# Tuning a minibinder against RimM

The target was the PRC barrel domain of ribosome maturation factor RimM from Syntrophus aciditrophicus: GDEYYWRDLMGLQVVTEEGRFLGRIESIFPTGSNDVYVCAGGSREILLPAISDVILKIDLDKKEMVVRLLPGL

The starting design was a minibinder of 83 residues: DEEIEEIIEEEVEELVREIRRLARSRGFKFFKKDGPEGERKFYAVFRRQLRRLLRRAKTEAARRRAGRKALRNFLYLMELANQ

In silico complex, binder last:
């Protein structure tokens, strides 16, 4: 399904739907359900739950992850 | 200066203790795979975020509001991650 090897996600450029750069994936914290990605290298460190409302698109060819920052993230 | 930084560190640790307590009471299973090291690394990131947020507050009242909001937002993140 939507499973990705963690090594393929490391270093991906993280952008918003509008194309604003947020950082890159620096680490991943597994849970019993959804992983939490750490996006760093931008203006702040951002913790992203790996759910469809937040992770909108992963493009491994472009090395890009498109995300939506829900209120409070 | 050192006085405000000491206050911020105390508030950060208080928030981390509260978050750990609430996460336990809600049964969140965060960190099972990586155990204590995974937990330590995760909270290190969270502590850095808290320090940044609390340092940006211009008044004590704003700092306390930022802390409460950060607690609420962290619990929301944990809930999303555990669904």
């Amino acid at each position: 399904g939507d499973e990705y090897y963690w090594r393929d996600l490391m270093g991906l450029q993280v952008v918003t739907e509008e194309g604003r750069f947020l950082g890159r994936i620096e680490s991943i914290f597994p849970t019993g359900s959804n992983d939490v990605y750490v996006c760093a290298g931008g203006s702040r460190e951002i913790l992203l739950p790996a759910i469809s409302d937040v992770i909108l698109k992963i493009d491994l060819d472009k090395k890009e992850m498109v995300v939506r920052l829900l209120p409070g993230l | 200066d050192e006085e405000i930084e000491e206050i911020i560190e105390e508030e950060v640790e208080e928030l981390v203790r509260e978050i750990r307590r609430l996460a336990r009471s809600r049964g969140f299973k965060f960190f099972k795979k990586d155990g204590p090291e995974g937990e330590r690394k995760f909270y290190a990131v969270f502590r850095r975020q808290l320090r940044r947020l609390l340092r940006r507050a211009k008044t004590e009242a704003a700092r306390r509001r930022a802390g409460r909001k950060a607690l609420r937002n962290f619990l929301y993140l944990m809930e999303l991650a555990n669904q």

The site centred on RimM's hydrophobic strand residues Phe29, Leu47 and Pro49. Around them lay a loop from Thr31 to Asn34, the charged pair Arg44 and Glu45, and a tail from Leu70 to Leu73. The binder's first helix met the loop, its second covered Phe29, Leu47 and the charged pair, and its third reached from the tail to Asn34.

All structures and binding outcomes here were computed, not measured, and may be mistaken. Each candidate was built from and compared with the parent sequence, the best design up to that point.

## 1. S25E and F42R

Predicted affinity fell with S25E and F42R. Binder Ser25 had made no lasting contact, whereas Phe42 had rested on RimM Phe29 and Leu47. No reliable pose emerged, but putting a charge on that greasy patch was the likelier cause.

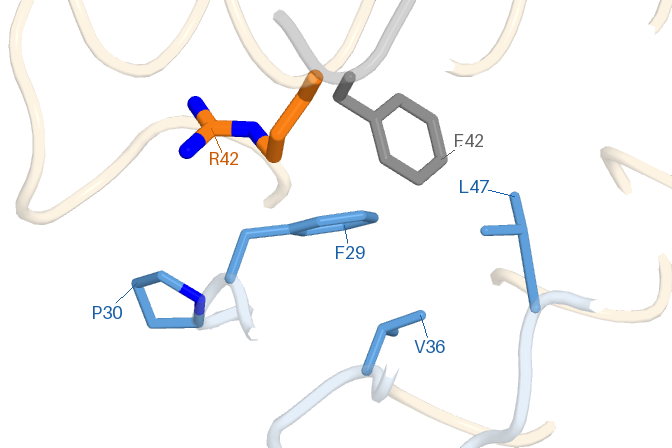
F42R near RimM Phe29 and Leu47, with the old side chain gray, the new one orange and target residues blue. Each close-up shows one of several predicted models, with close polar atoms joined by dashes; only those that persist from model to model count as bonds in the text.

## 2. F30T and V45F

The pair F30T and V45F underperformed in silico. Binder Phe30 had touched RimM Thr31, and Val45 had sat against the target's Phe29 and Leu47. Threonine may have covered too little, or phenylalanine crowded the patch; the pose was too uncertain to tell.

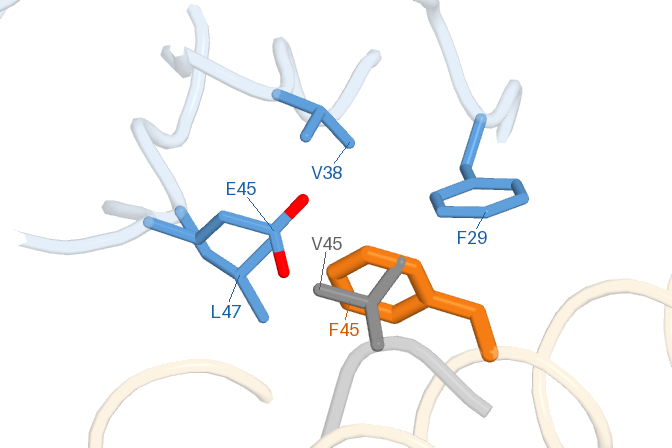
V45F beside RimM Phe29, Val38, Glu45 and Leu47.

## 3. F31I and N82T

With F31I and N82T, predicted affinity was lower. Binder Phe31 had only grazed RimM Pro30, and Asn82 had hydrogen-bonded to target Ser33 through its own backbone. These contacts did not explain the loss, and the candidate had no dependable pose.

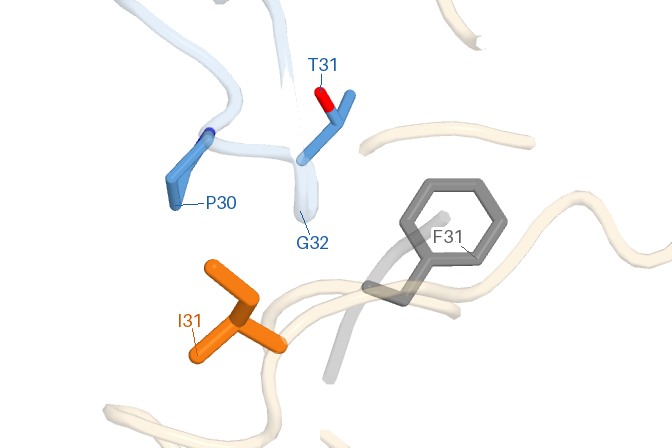
F31I overlaid on the parent's pose, near RimM Pro30, Thr31 and Gly32.

## 4. D34A

Predicted affinity rose with D34A. Asp34, in the binder's first helix, had lacked a steady partner, while alanine nestled against RimM Pro30. A small nonpolar group plausibly suited the proline ring better than a carboxylate, which prefers water. The change was carried forward.

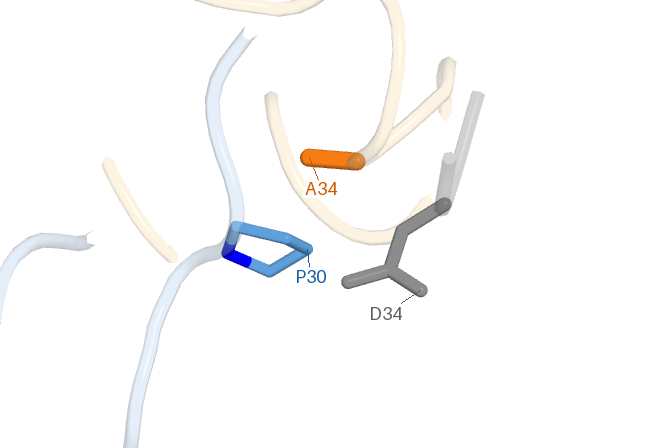
D34A next to RimM Pro30.

## 5. R52A and A81V

Combining R52A with A81V lowered predicted affinity. Shortening binder Arg52 removed its contact with RimM Arg44. Val81 kept the backbone bonds to target Asn34 and reached Thr31 and Ser33, but binder Leu77 slipped off RimM Leu73. The lost packing may have outweighed the gains.

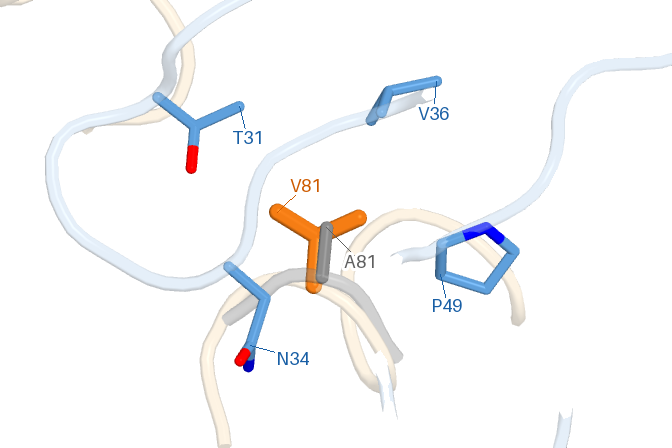
A81V among RimM Thr31, Asn34, Val36 and Pro49.

## 6. R21E and L77F

Predicted affinity fell sharply with R21E and L77F, and no trustworthy pose remained. Binder Arg21 had no regular contact, but Leu77 in the third helix had fitted against RimM Leu47, Pro49 and Leu73. A rigid aromatic ring was probably too bulky for that space.

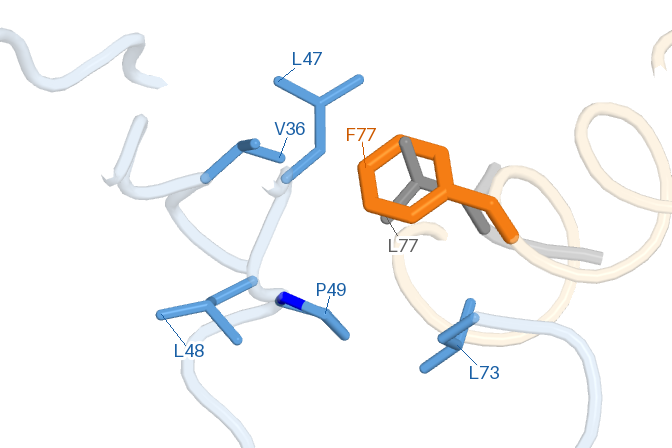
L77F with RimM Leu47, Pro49 and Leu73.

## 7. Q49R and N73W

The candidate carrying Q49R and N73W underperformed in silico. Binder Gln49 had hydrogen-bonded to the backbone of RimM Glu45; arginine gave that up and sat near the target's positive Arg44. Binder Trp73 added packing against RimM Leu47 and a bond to the Gly72 backbone, apparently too little to compensate.

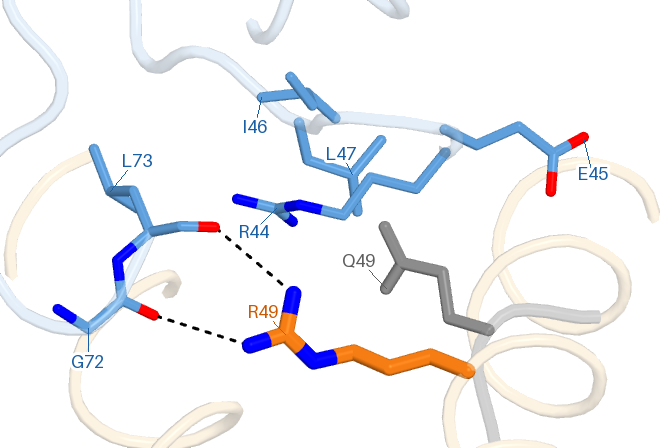
Q49R near RimM Arg44, Glu45 and Ile46.

## 8. L77D and L80K

L77D with L80K gave a much lower predicted affinity. Between them, these binder leucines had covered RimM Leu47, Pro49, Ile51 and Leu73. The pose became uncertain, probably because charged groups are costly to bury against a nonpolar surface.

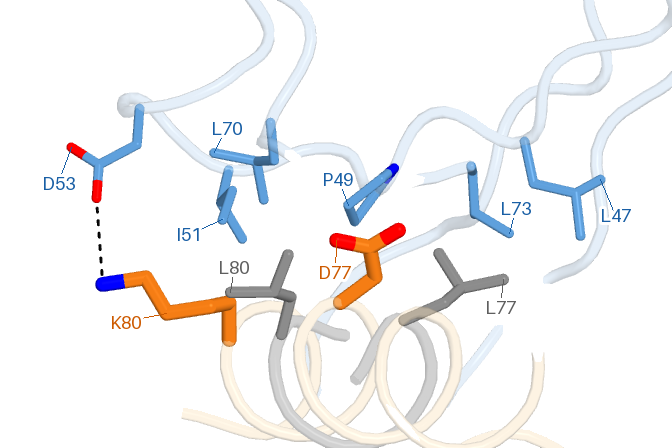
L77D and L80K facing RimM Leu47, Pro49, Ile51 and Leu73.

## 9. K41I and N82S

Together, K41I and N82S outperformed the parent sequence in silico. Binder position 41 still lay against RimM Phe29, now with a wholly nonpolar side chain that may have suited the ring better. The Ser82 backbone bonded to target Ser33, and binder Tyr76 and Leu80 gained contacts with RimM's tail, though Ala34 left target Pro30. Neither change was isolated, and both were kept.

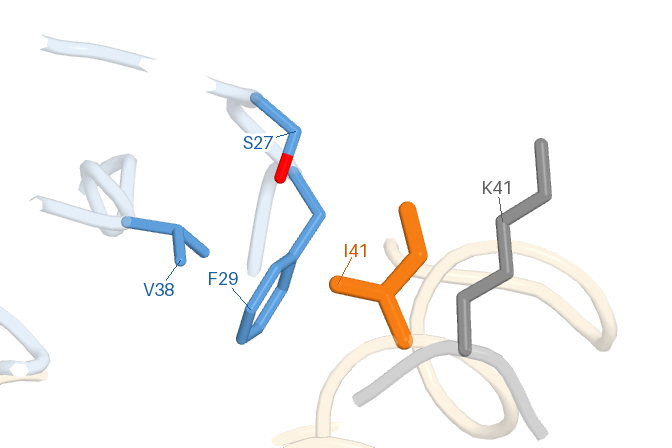
K41I beside RimM Ser27, Phe29 and Val38.

## 10. Q49Y

Q49Y alone made predicted affinity fall steeply. Binder Gln49 had held the backbone of RimM Glu45 with a hydrogen bond. There was no credible new pose, but the larger, stiffer tyrosine presumably could not reproduce that geometry.

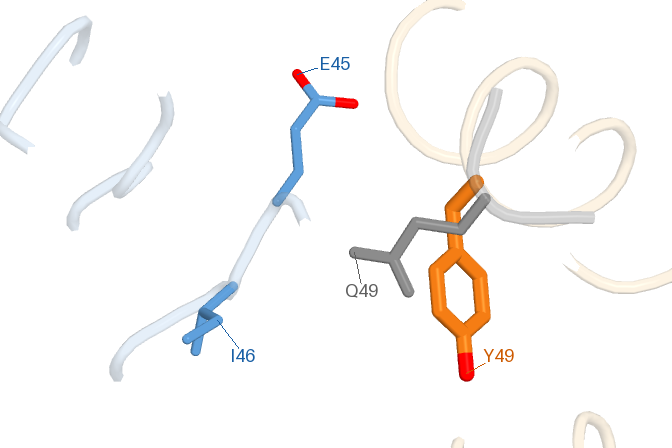
Q49Y overlaid on the parent's pose, by RimM Glu45 and Ile46.

## 11. F74L and L80Y

F74L and L80Y underperformed by a wide margin in silico. Binder Phe74 had touched RimM Leu47, while Leu80 had sat among the target's Pro49, Ile51, Leu70 and Leu73. Tyrosine may have overfilled that niche, although the unresolved pose left the cause open.

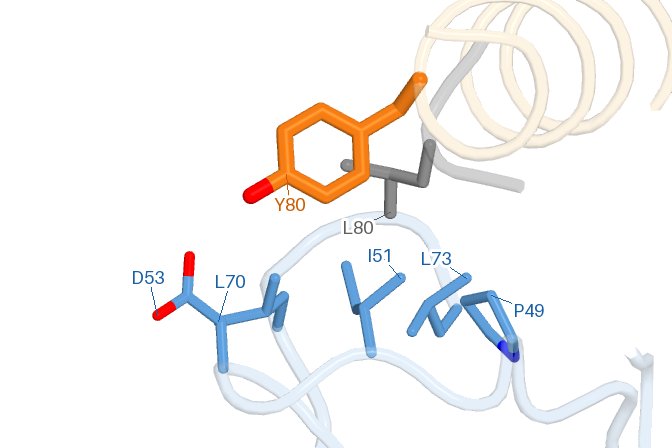
L80Y overlaid on the parent's pose, among RimM Pro49, Ile51, Leu70 and Leu73.

## 12. F42R

On its own, F42R left predicted affinity far lower. The binder's arginine still touched RimM Phe29 and bonded to the Pro30 backbone, but no longer covered Leu47. A new hydrogen bond seemed a poor exchange for aromatic packing, supporting the reading of candidate 1.

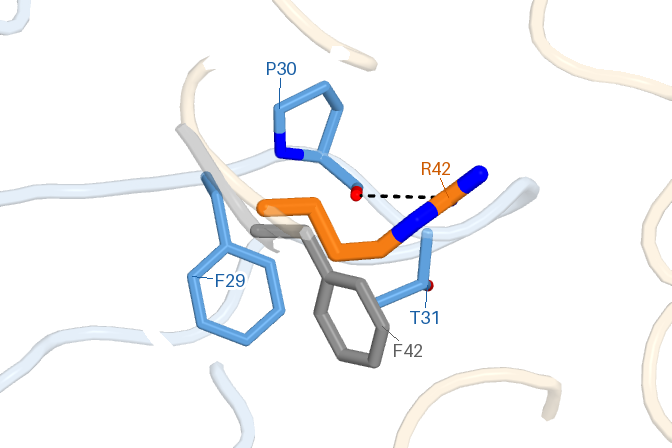
F42R near RimM Phe29, Pro30 and Thr31, with the parent overlaid on the new pose.

## 13. F28I and S82N

Predicted affinity was higher with F28I and S82N, the latter restoring the starting residue. Binder position 28 had no stable target contact before or after, and position 82 kept its backbone bond to RimM Ser33. The contacts did not explain the gain. Both changes entered the parent sequence.

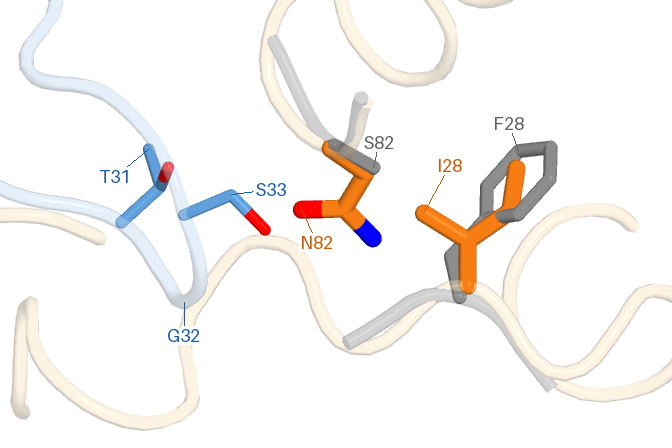
F28I and S82N, shown with RimM Thr31, Gly32 and Ser33.

## 14. Q49R and Q83F

When Q49R was paired with Q83F, predicted affinity fell. Binder position 83 kept its backbone bond to RimM Ser33. Arg49 again lost the bond to target Glu45 and approached the like charge of Arg44, making it the likelier cause.

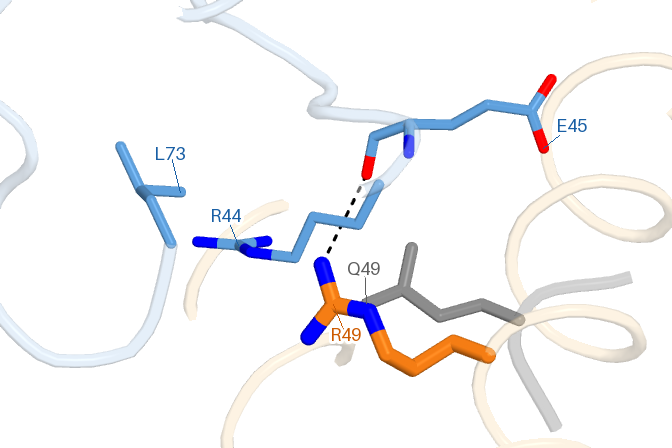
Q49R with RimM Arg44, Glu45 and Leu73.

## 15. K33E and F74V

K33E and F74V raised predicted affinity. Binder position 33 shifted from RimM Thr31 and Gly32 to Pro30 and Thr31. Val74 gave up the contact with target Leu47, yet binder Val45 reached RimM Val38 and Leu80 regained RimM Leu70. The helices may have settled more snugly, though neither change could be credited alone. Both were carried forward.

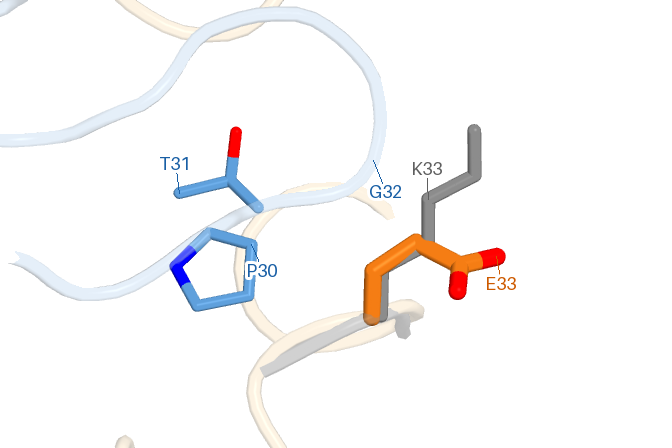
K33E alongside RimM Pro30, Thr31 and Gly32.

## 16. E33R

Predicted affinity was about the same with E33R. The binder's arginine lay along RimM Pro30, Thr31 and Gly32, while binder Lys32 lost its contact with Gly32. The sign of the charge here seemed to matter little, and the parent sequence kept Glu33.

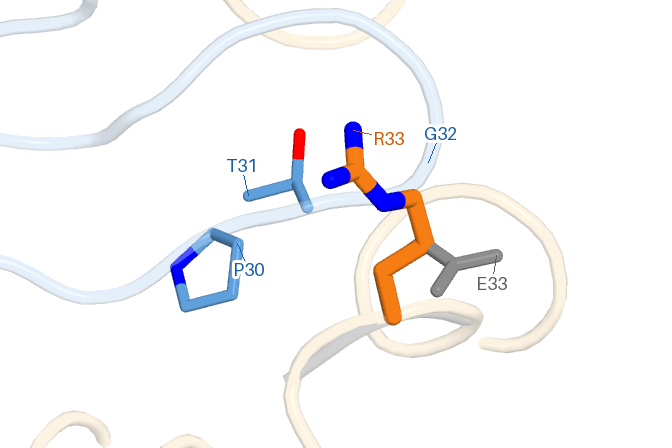
E33R alongside RimM Pro30, Thr31 and Gly32.

## What RimM wants from a binder

The best design was candidate 15: DEEIEEIIEEEVEELVREIRRLARSRGIKFFKEAGPEGERIFYAVFRRQLRRLLRRAKTEAARRRAGRKALRNVLYLMELANQ

It differed from the start by F28I, K33E, D34A, K41I and F74V, and its predicted affinity was far higher, with a confidently modelled interface.

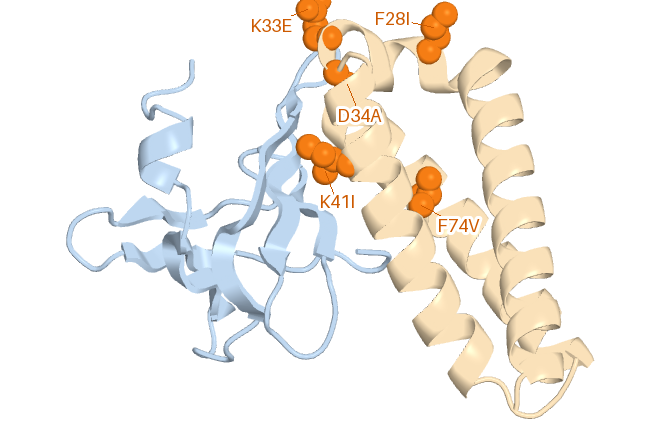
The final complex, with RimM pale blue, the binder pale orange and side chains that differ from the start as orange spheres.

The predictions favored a closely fitted hydrophobic core on the binder: Phe42 over RimM Phe29 and Leu47, Ile41 and a compact Val45 beside it, and Leu77 and Leu80 against target Pro49 and the tail. Candidates with a charge at 42, 77 or 80, or an aromatic ring at 45, 77 or 80, all underperformed, although only F42R was tested alone.

At the rim, they favored binder Gln49, bonded to the RimM Glu45 backbone, over arginine or tyrosine, and alanine over aspartate at binder position 34. The best model also kept binder Phe30 against the target, a salt bridge from Arg48 to RimM Glu45, and backbone bonds from binder residues 81 to 83 to target Ser33 and Asn34. Binder position 33 tolerated either charge; it was in the core and at position 49 that the predictions argued against added charge or bulk.